# Side chains at a minibinder's interface with TFB

The target is transcription initiation factor TFB from Natrinema, possibly a single domain of it: MNVELELPAQPIAATDRILRLATELEVPDHVRRRALELAQRACERGLTIGCRPSGVAAGCLYLAAQRVGLCLSQQRIADIASTSPNTLRSRRDELLEIDT

The starting design is an 80-residue minibinder: SKEERKRLYEEMMATLEKYKNLKDIKLRLRLGDLISEHGDMLAGLGPEKYSTPELAEKFVEEVKKEFKEIKEEMEKAANQ

Computed backbone of the complex, before any changes:
């Protein structure tokens, strides 16, 4: 097929979704910033390969919030991100390996 | 009862705050997951997860049991 497609911009694909989640959930700025840092590190470590950006974003925000004791509803995050609580927890568990 | 569920939710939140600096991150996350997974139902927010009052009460008792285990582990970790 002779189709010319524009390649996506090359920041971390989860970045826009984290920004939307953070806004919708009204999280503090430091939680949003930490989630963005987690997403950057996950991308650098290859953890995002084969994962949908919405699931990565949900996991990053969830873990960042948990670190400061902000207990966001798993179902609320999953609904906004169009993912599931199981996926959210799986991504969070993978991120623990790089959250130092 | 709905009052009992809300009291449990509040106690779980207070315990998470009490141990916010605990070095055992996995214990903190275990409690956080329990709150984040079940908190809407316990606080009376969002859709009811179970179809009957009897199933909901059994679920609440399971949450209480898990919370008790987590709290005991947190106390041990803090007092070592």

The site combines target helices with a loop that includes Cys71, Leu72 and Ser73. The binder meets it with its second helix, where Ile25 rests against the target's Arg67, Leu29 against Gln66 and Leu96, and Ile35 against Cys71. The binder's Asp33, Ser36 and Asp40 add polar contacts.

All structures and outcomes here are computed predictions, plausible but untested by experiment. Each step makes one replacement in the best design so far, called the reference.

## Step 1: R28L

With R28L in its second helix, the binder is predicted to fall far behind the reference. Its Arg28 sits near the target's Arg67, so removing a positive charge might seem helpful. Yet the leucine variant has no reliable placement on the target, a loss that the contacts do not explain.

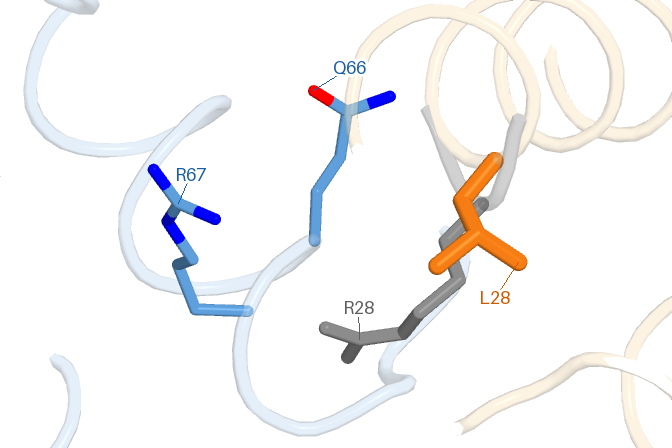
R28L, with the old side chain in gray, the new one in orange, and target residues Gln66 and Arg67 in blue. In every panel, a dashed line is a polar contact in that particular model; the text goes by what most predictions agree on, which may be fewer bonds.

## Step 2: D40T

D40T greatly weakens predicted binding. Late in the binder's second helix, Asp40 hydrogen-bonds to the target's Ser73. Threonine can form hydrogen bonds too, but it is uncharged and may not reach this partner. The model finds no convincing complex for it.

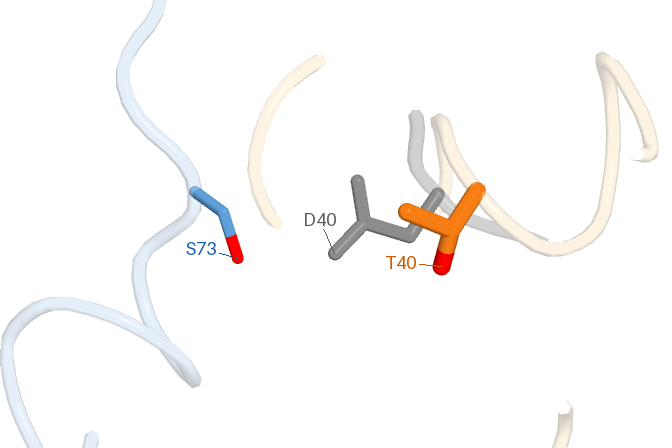
D40T beside the target's Ser73.

## Step 3: D33E

As a variant of the reference, D33E is expected to be a far weaker binder. Midway along the second helix, Asp33 hydrogen-bonds to the target's Tyr62 and Gln66 and forms a salt bridge with its Arg92. Glutamate keeps the charge, yet the docking becomes uncertain. Its extra methylene probably pushes the carboxylate out of register with these partners.

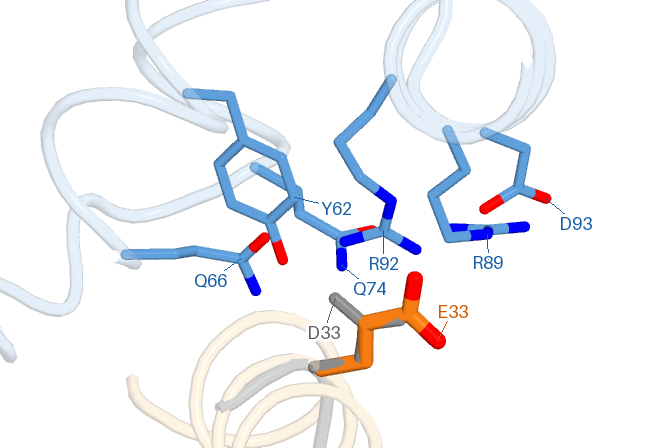
D33E laid onto the reference pose, with target residues Tyr62, Gln66, Gln74, Arg89, Arg92 and Asp93.

## Step 4: S36Q

As long as it carries S36Q, the binder is predicted to trail the reference badly. Ser36, on the second helix, lies against the target's Tyr62, hydrogen-bonds to the Leu72 backbone and shares a backbone-to-backbone hydrogen bond with Gln74. Glutamine gives no dependable pose, perhaps because the chains run too close here for a long side chain.

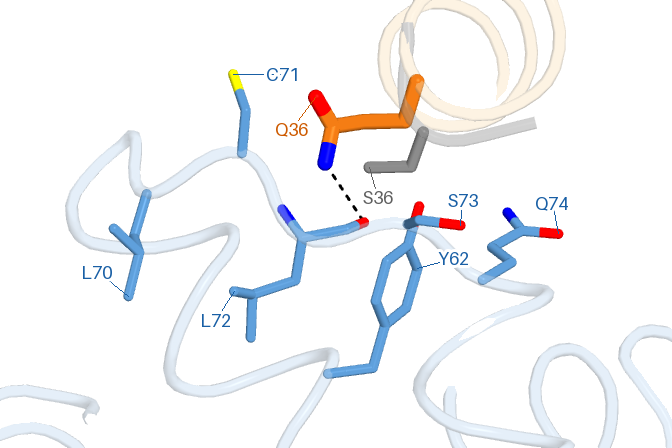
S36Q with the target's Tyr62 and Leu70 through Gln74.

## Step 5: S36F

S36F sharply reduces modelled binding. An aromatic ring could in principle stack on the target's Tyr62, but no trustworthy arrangement emerges. Phenylalanine lacks serine's hydroxyl for bonding to the target backbone, and its bulk may also crowd the loop.

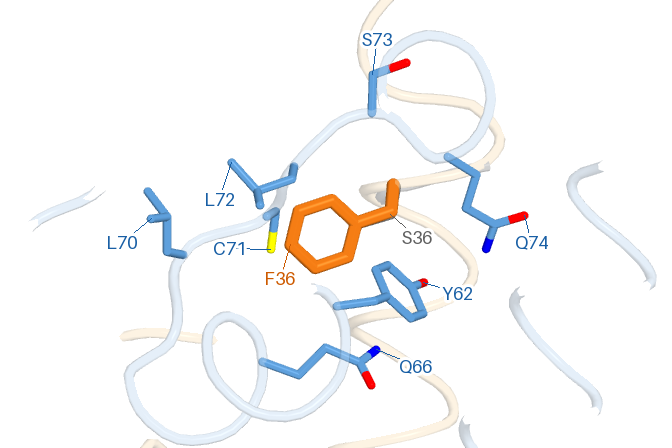
S36F laid onto the reference pose, with the target's Tyr62, Gln66 and Leu70 through Gln74.

## Step 6: S36L

The S36L variant is a much weaker binder in the prediction. Leucine is smaller than phenylalanine, but it also leaves the binder's position unresolved. Its side chain cannot replace serine's hydrogen bond to the target's Leu72, and greasy surface seems a poor substitute.

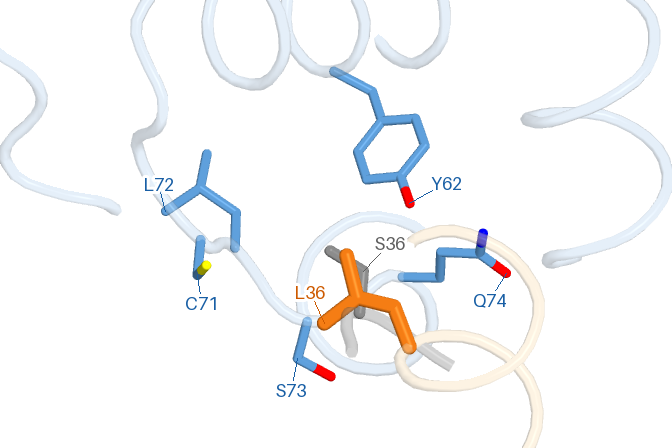
S36L with the target's Tyr62 and Cys71 through Gln74.

## Step 7: I25T

With I25T, the binder is expected to underperform the reference. Early in the second helix, Ile25 leans on the target's Arg67, whereas threonine only grazes the target's Leu96. Arginine has a hydrocarbon stem beneath its charged tip, and the larger, nonpolar isoleucine likely covers it better.

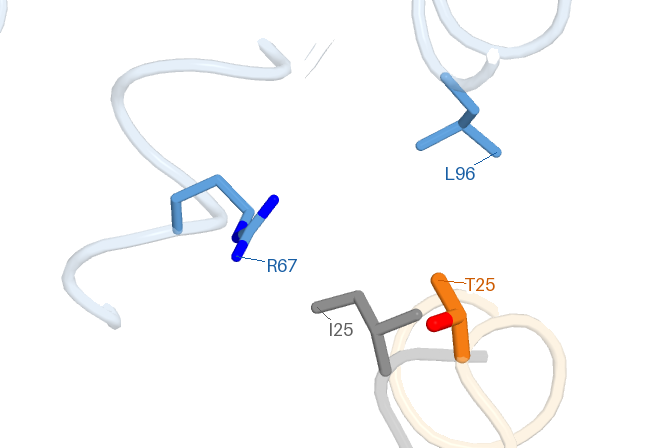
I25T with the target's Arg67 and Leu96.

## Step 8: E37T

E37T has essentially no effect on predicted binding. On the second helix, Glu37 brushes the target's Gln74 and Arg89, while threonine makes a hydrogen bond to Gln74. That bond may do little more than replace one with water. The starting design remains the reference.

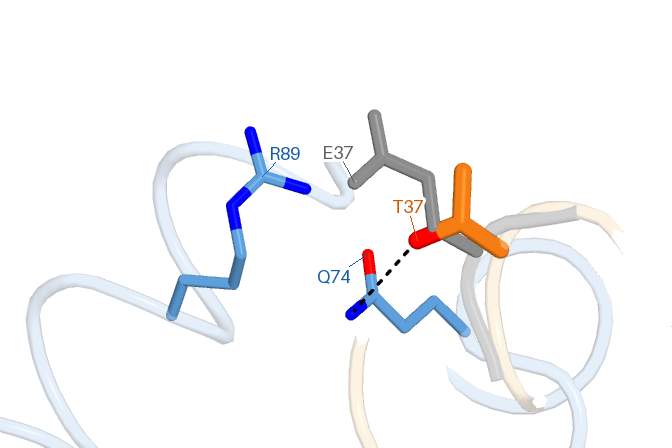
E37T with the target's Gln74 and Arg89.

## Step 9: D40Y

The D40Y variant is computed to bind far more weakly. Tyrosine removes the carboxylate that bonds to the target's Ser73, and no clear binding mode remains. Since both a small and a large hydroxyl-bearing residue fare poorly, aspartate's charge or shape probably matters.

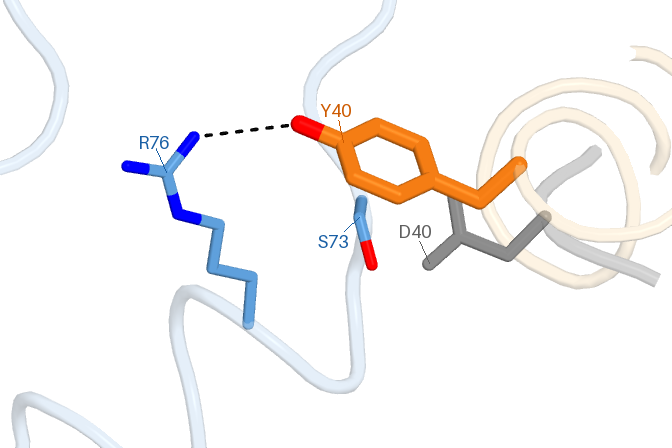
D40Y with the target's Ser73 and Arg76.

## Step 10: S36A

With S36A, the binder is predicted to fall far short of the reference. Alanine is essentially serine without the hydroxyl, yet even this variant cannot be placed reliably. Crowding therefore cannot explain every loss at this position. The likelier common cause is the missing serine hydrogen bond to the backbone of the target's Leu72.

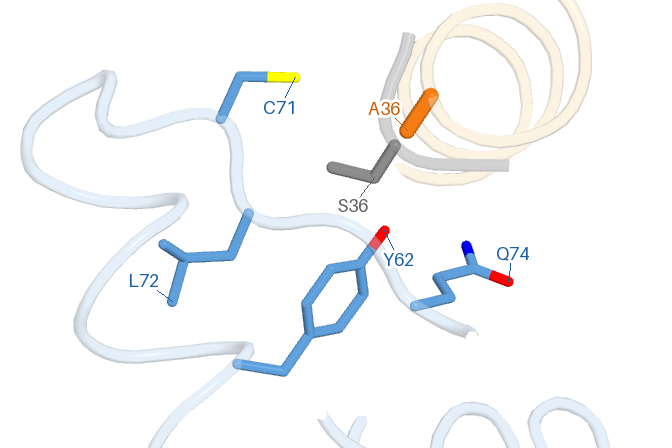
S36A with the target's Tyr62, Cys71, Leu72 and Gln74.

## Step 11: L16M

L16M weakens predicted binding. Leu16, on the binder's first helix, makes glancing contact with the target's Gly69 and Cys71, and methionine keeps only the touch on Cys71. Such faint contacts explain little, though the more flexible methionine might pack less well within the binder.

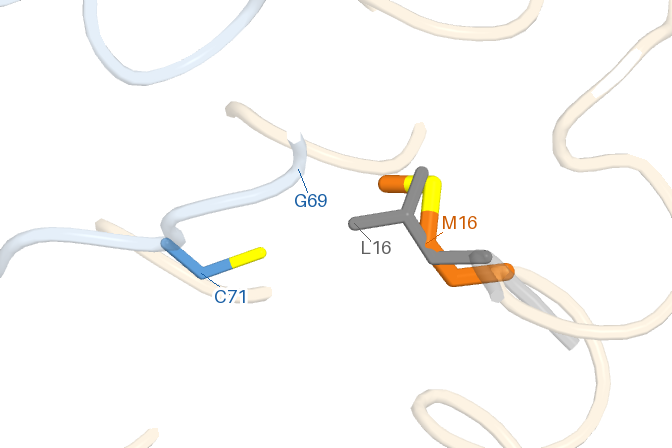
L16M with the target's Gly69 and Cys71.

## Step 12: A43N

As a variant of the reference, A43N is predicted to be a stronger binder. Position 43 lies at the far end of the second helix, where neither alanine nor asparagine holds a lasting contact with the target. An effect on how the helix ends is possible, but the contacts offer no explanation. A43N is carried forward in the new reference.

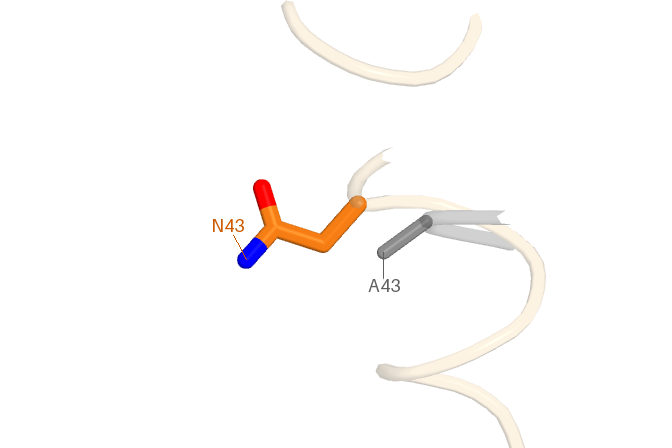
A43N, with no target residue close enough to be drawn.

## Step 13: D33N

With D33N added, the binder is expected to lag far behind this reference. Asparagine is about the size of aspartate and can still form hydrogen bonds, but it cannot make the salt bridge to the target's Arg92. The complex becomes uncertain, which suggests that the negative charge matters.

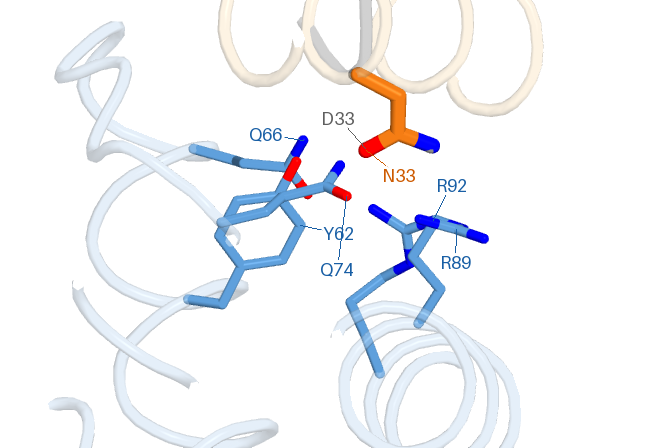
D33N laid onto the reference pose, with the target's Tyr62, Gln66, Gln74, Arg89 and Arg92.

## Step 14: D33T

D33T severely weakens modelled binding, and no credible pose is found. Threonine is neutral and branches close to the backbone. Its hydroxyl is unlikely to stand in for a carboxylate that links the target's Tyr62, Gln66 and Arg92.

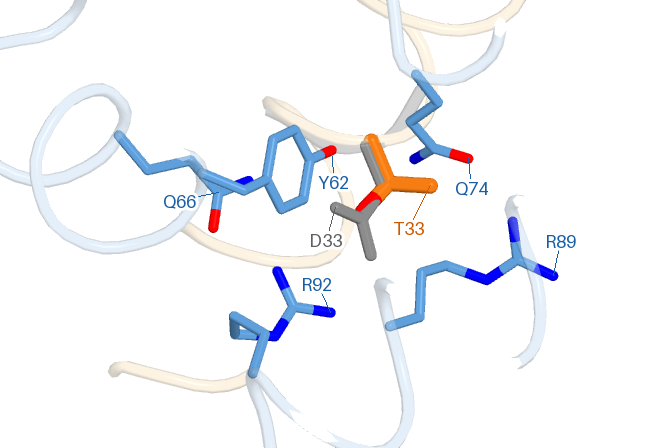
D33T overlaid on the reference pose, near the target's Tyr62, Gln66, Gln74, Arg89 and Arg92.

## Step 15: D33E

D33E, now alongside Asn43, is again a far weaker binder in the prediction. As before, aspartate's polar network gives way to an ill-defined complex. The gain at the end of the helix does not appear to make room for a longer acid in the middle.

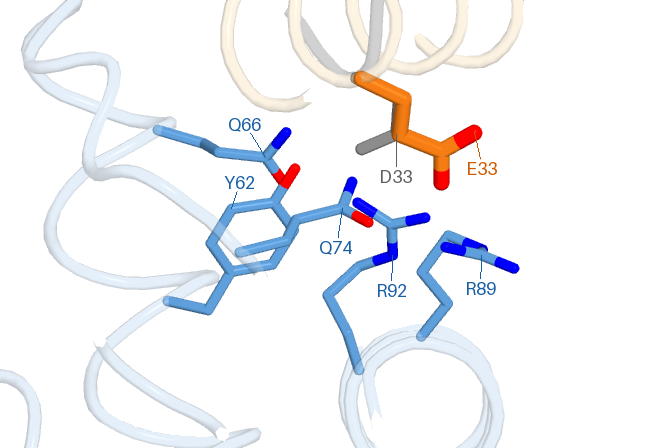
D33E on the pose of the Asn43 reference, with the target's Tyr62, Gln66, Gln74, Arg89 and Arg92.

## Step 16: R28L

With R28L in the Asn43 background, the binder is again predicted to underperform by a wide margin. The like-charge pairing with the target's Arg67 disappears, but leucine finds no consistent partner on the target. Arginine may support the binder's own structure, although the interface contacts cannot show this.

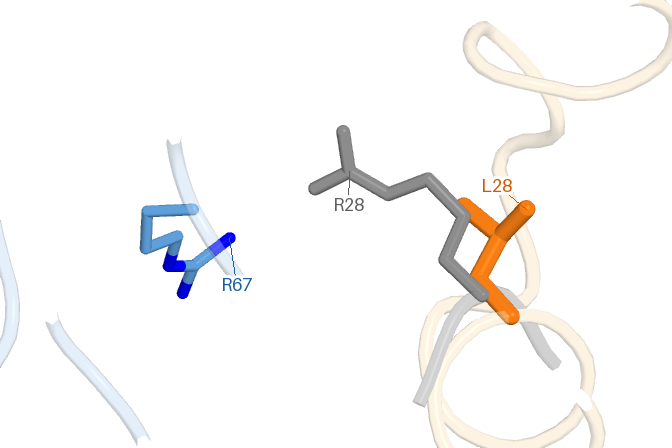
R28L beside the target's Arg67.

## Step 17: D33L

D33L causes a large drop in predicted binding. Leucine branches much as aspartate does, but offers neither hydrogen bonds to the target's Tyr62 and Gln66 nor a charge for its Arg92. The binder has no well-defined placement, consistent with a nonpolar group being unwelcome in this polar patch.

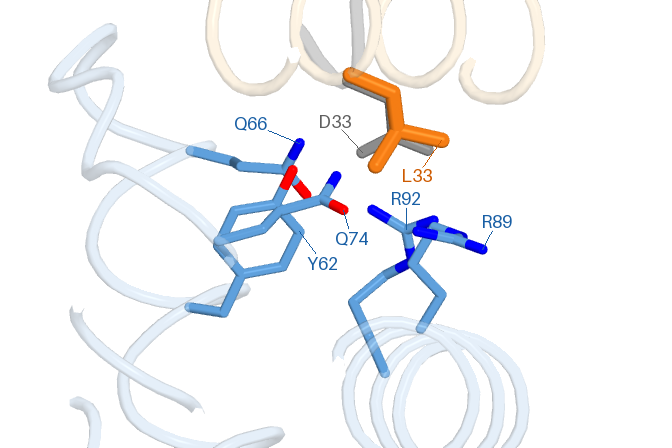
D33L laid onto the reference pose, among the target's Tyr62, Gln66, Gln74, Arg89 and Arg92.

## Step 18: S1M

The S1M variant is computed to bind more strongly than the reference. This is the binder's first residue, outside the helices, and neither serine nor methionine stays in touch with the target. The contacts leave the gain unexplained. S1M joins A43N in the reference.

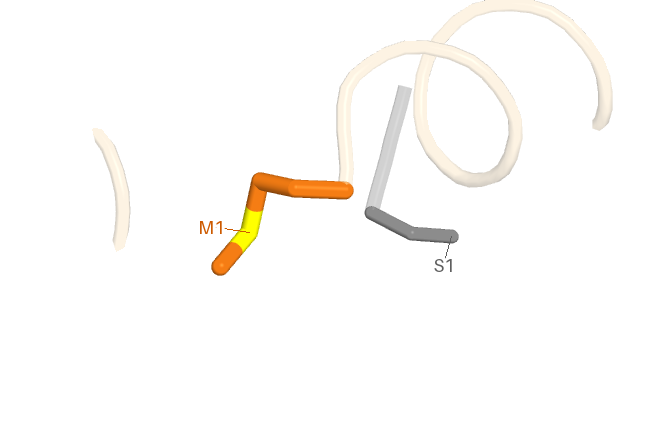
S1M, with no target residue near enough to show.

## Step 19: E37I

With E37I included, the binder is predicted to outbind the reference. Where Glu37 only skims the target's Gln74, isoleucine packs against it. Threonine's hydrogen bond to that residue made little difference in an earlier background, so nonpolar coverage may be more useful here.

The wider interface shifts too. The binder's Lys26 now meets the target's Leu96, Leu29 reaches Leu63, and Asp33 settles against Arg89. Meanwhile, the binder's Met13 loses its packing on Cys71, and Ser36 gives up both its packing on Tyr62 and its backbone bond to Gln74. The gain may partly reflect this reseating. E37I is kept.

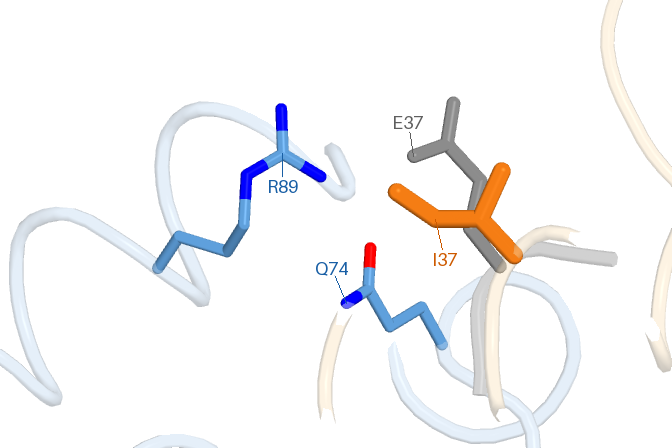
E37I with the target's Gln74 and Arg89.

## The resulting design: S1M+E37I+A43N

The best design overall is predicted to bind far better than the start: MKEERKRLYEEMMATLEKYKNLKDIKLRLRLGDLISIHGDMLNGLGPEKYSTPELAEKFVEEVKKEFKEIKEEMEKAANQ

Its interface is modelled with confidence. The binder's Asp33 keeps its hydrogen bonds and salt bridge, and Ser36 still bonds to the target's Leu72 backbone. Asp40 bonds to the target's Ser73 and to the backbone of Gln74 and Gln75, while Leu45, in a binder loop, rests on Gln75.

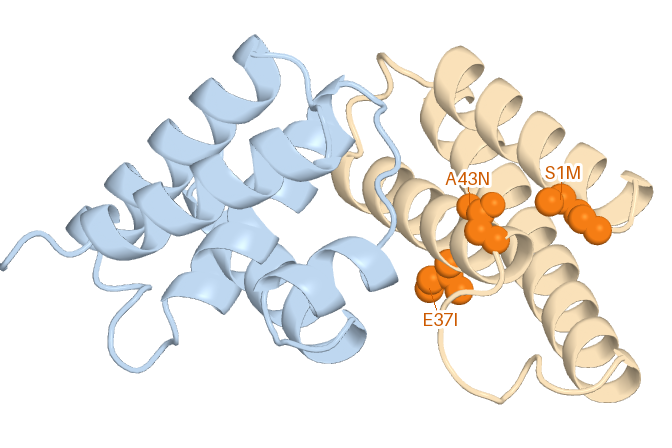
The final complex, with the target in pale blue, the binder in pale orange, and the S1M+E37I+A43N side chains as orange spheres.

## What this target wants from a binder

The predictions favor a helix with short, precisely placed polar side chains. Binder position 33 needs both the charge and the length of aspartate to engage the target's Tyr62, Gln66 and Arg92. Position 36 favors serine, whose hydroxyl suits the backbone of the target's Leu72, and position 40 favors aspartate beside the target's Ser73. Every replacement tried at these positions brings a large predicted loss, even the conservative ones.

Around these anchors, the models favor nonpolar packing, with isoleucine at binder position 25 against the target's Arg67 and at 37 against its Gln74. The binder's Leu29 and Ile35 also sit in the interface, though neither is varied. Met1 and Asn43 are preferred for reasons the contacts do not reveal.

The predictions argue against lengthening or neutralizing the binder's Asp33, trimming or enlarging Ser36, and trading Asp40 for threonine or tyrosine. They also disfavor threonine at 25, methionine at 16 and leucine at 28, where removing an apparent charge clash costs far more than it gains.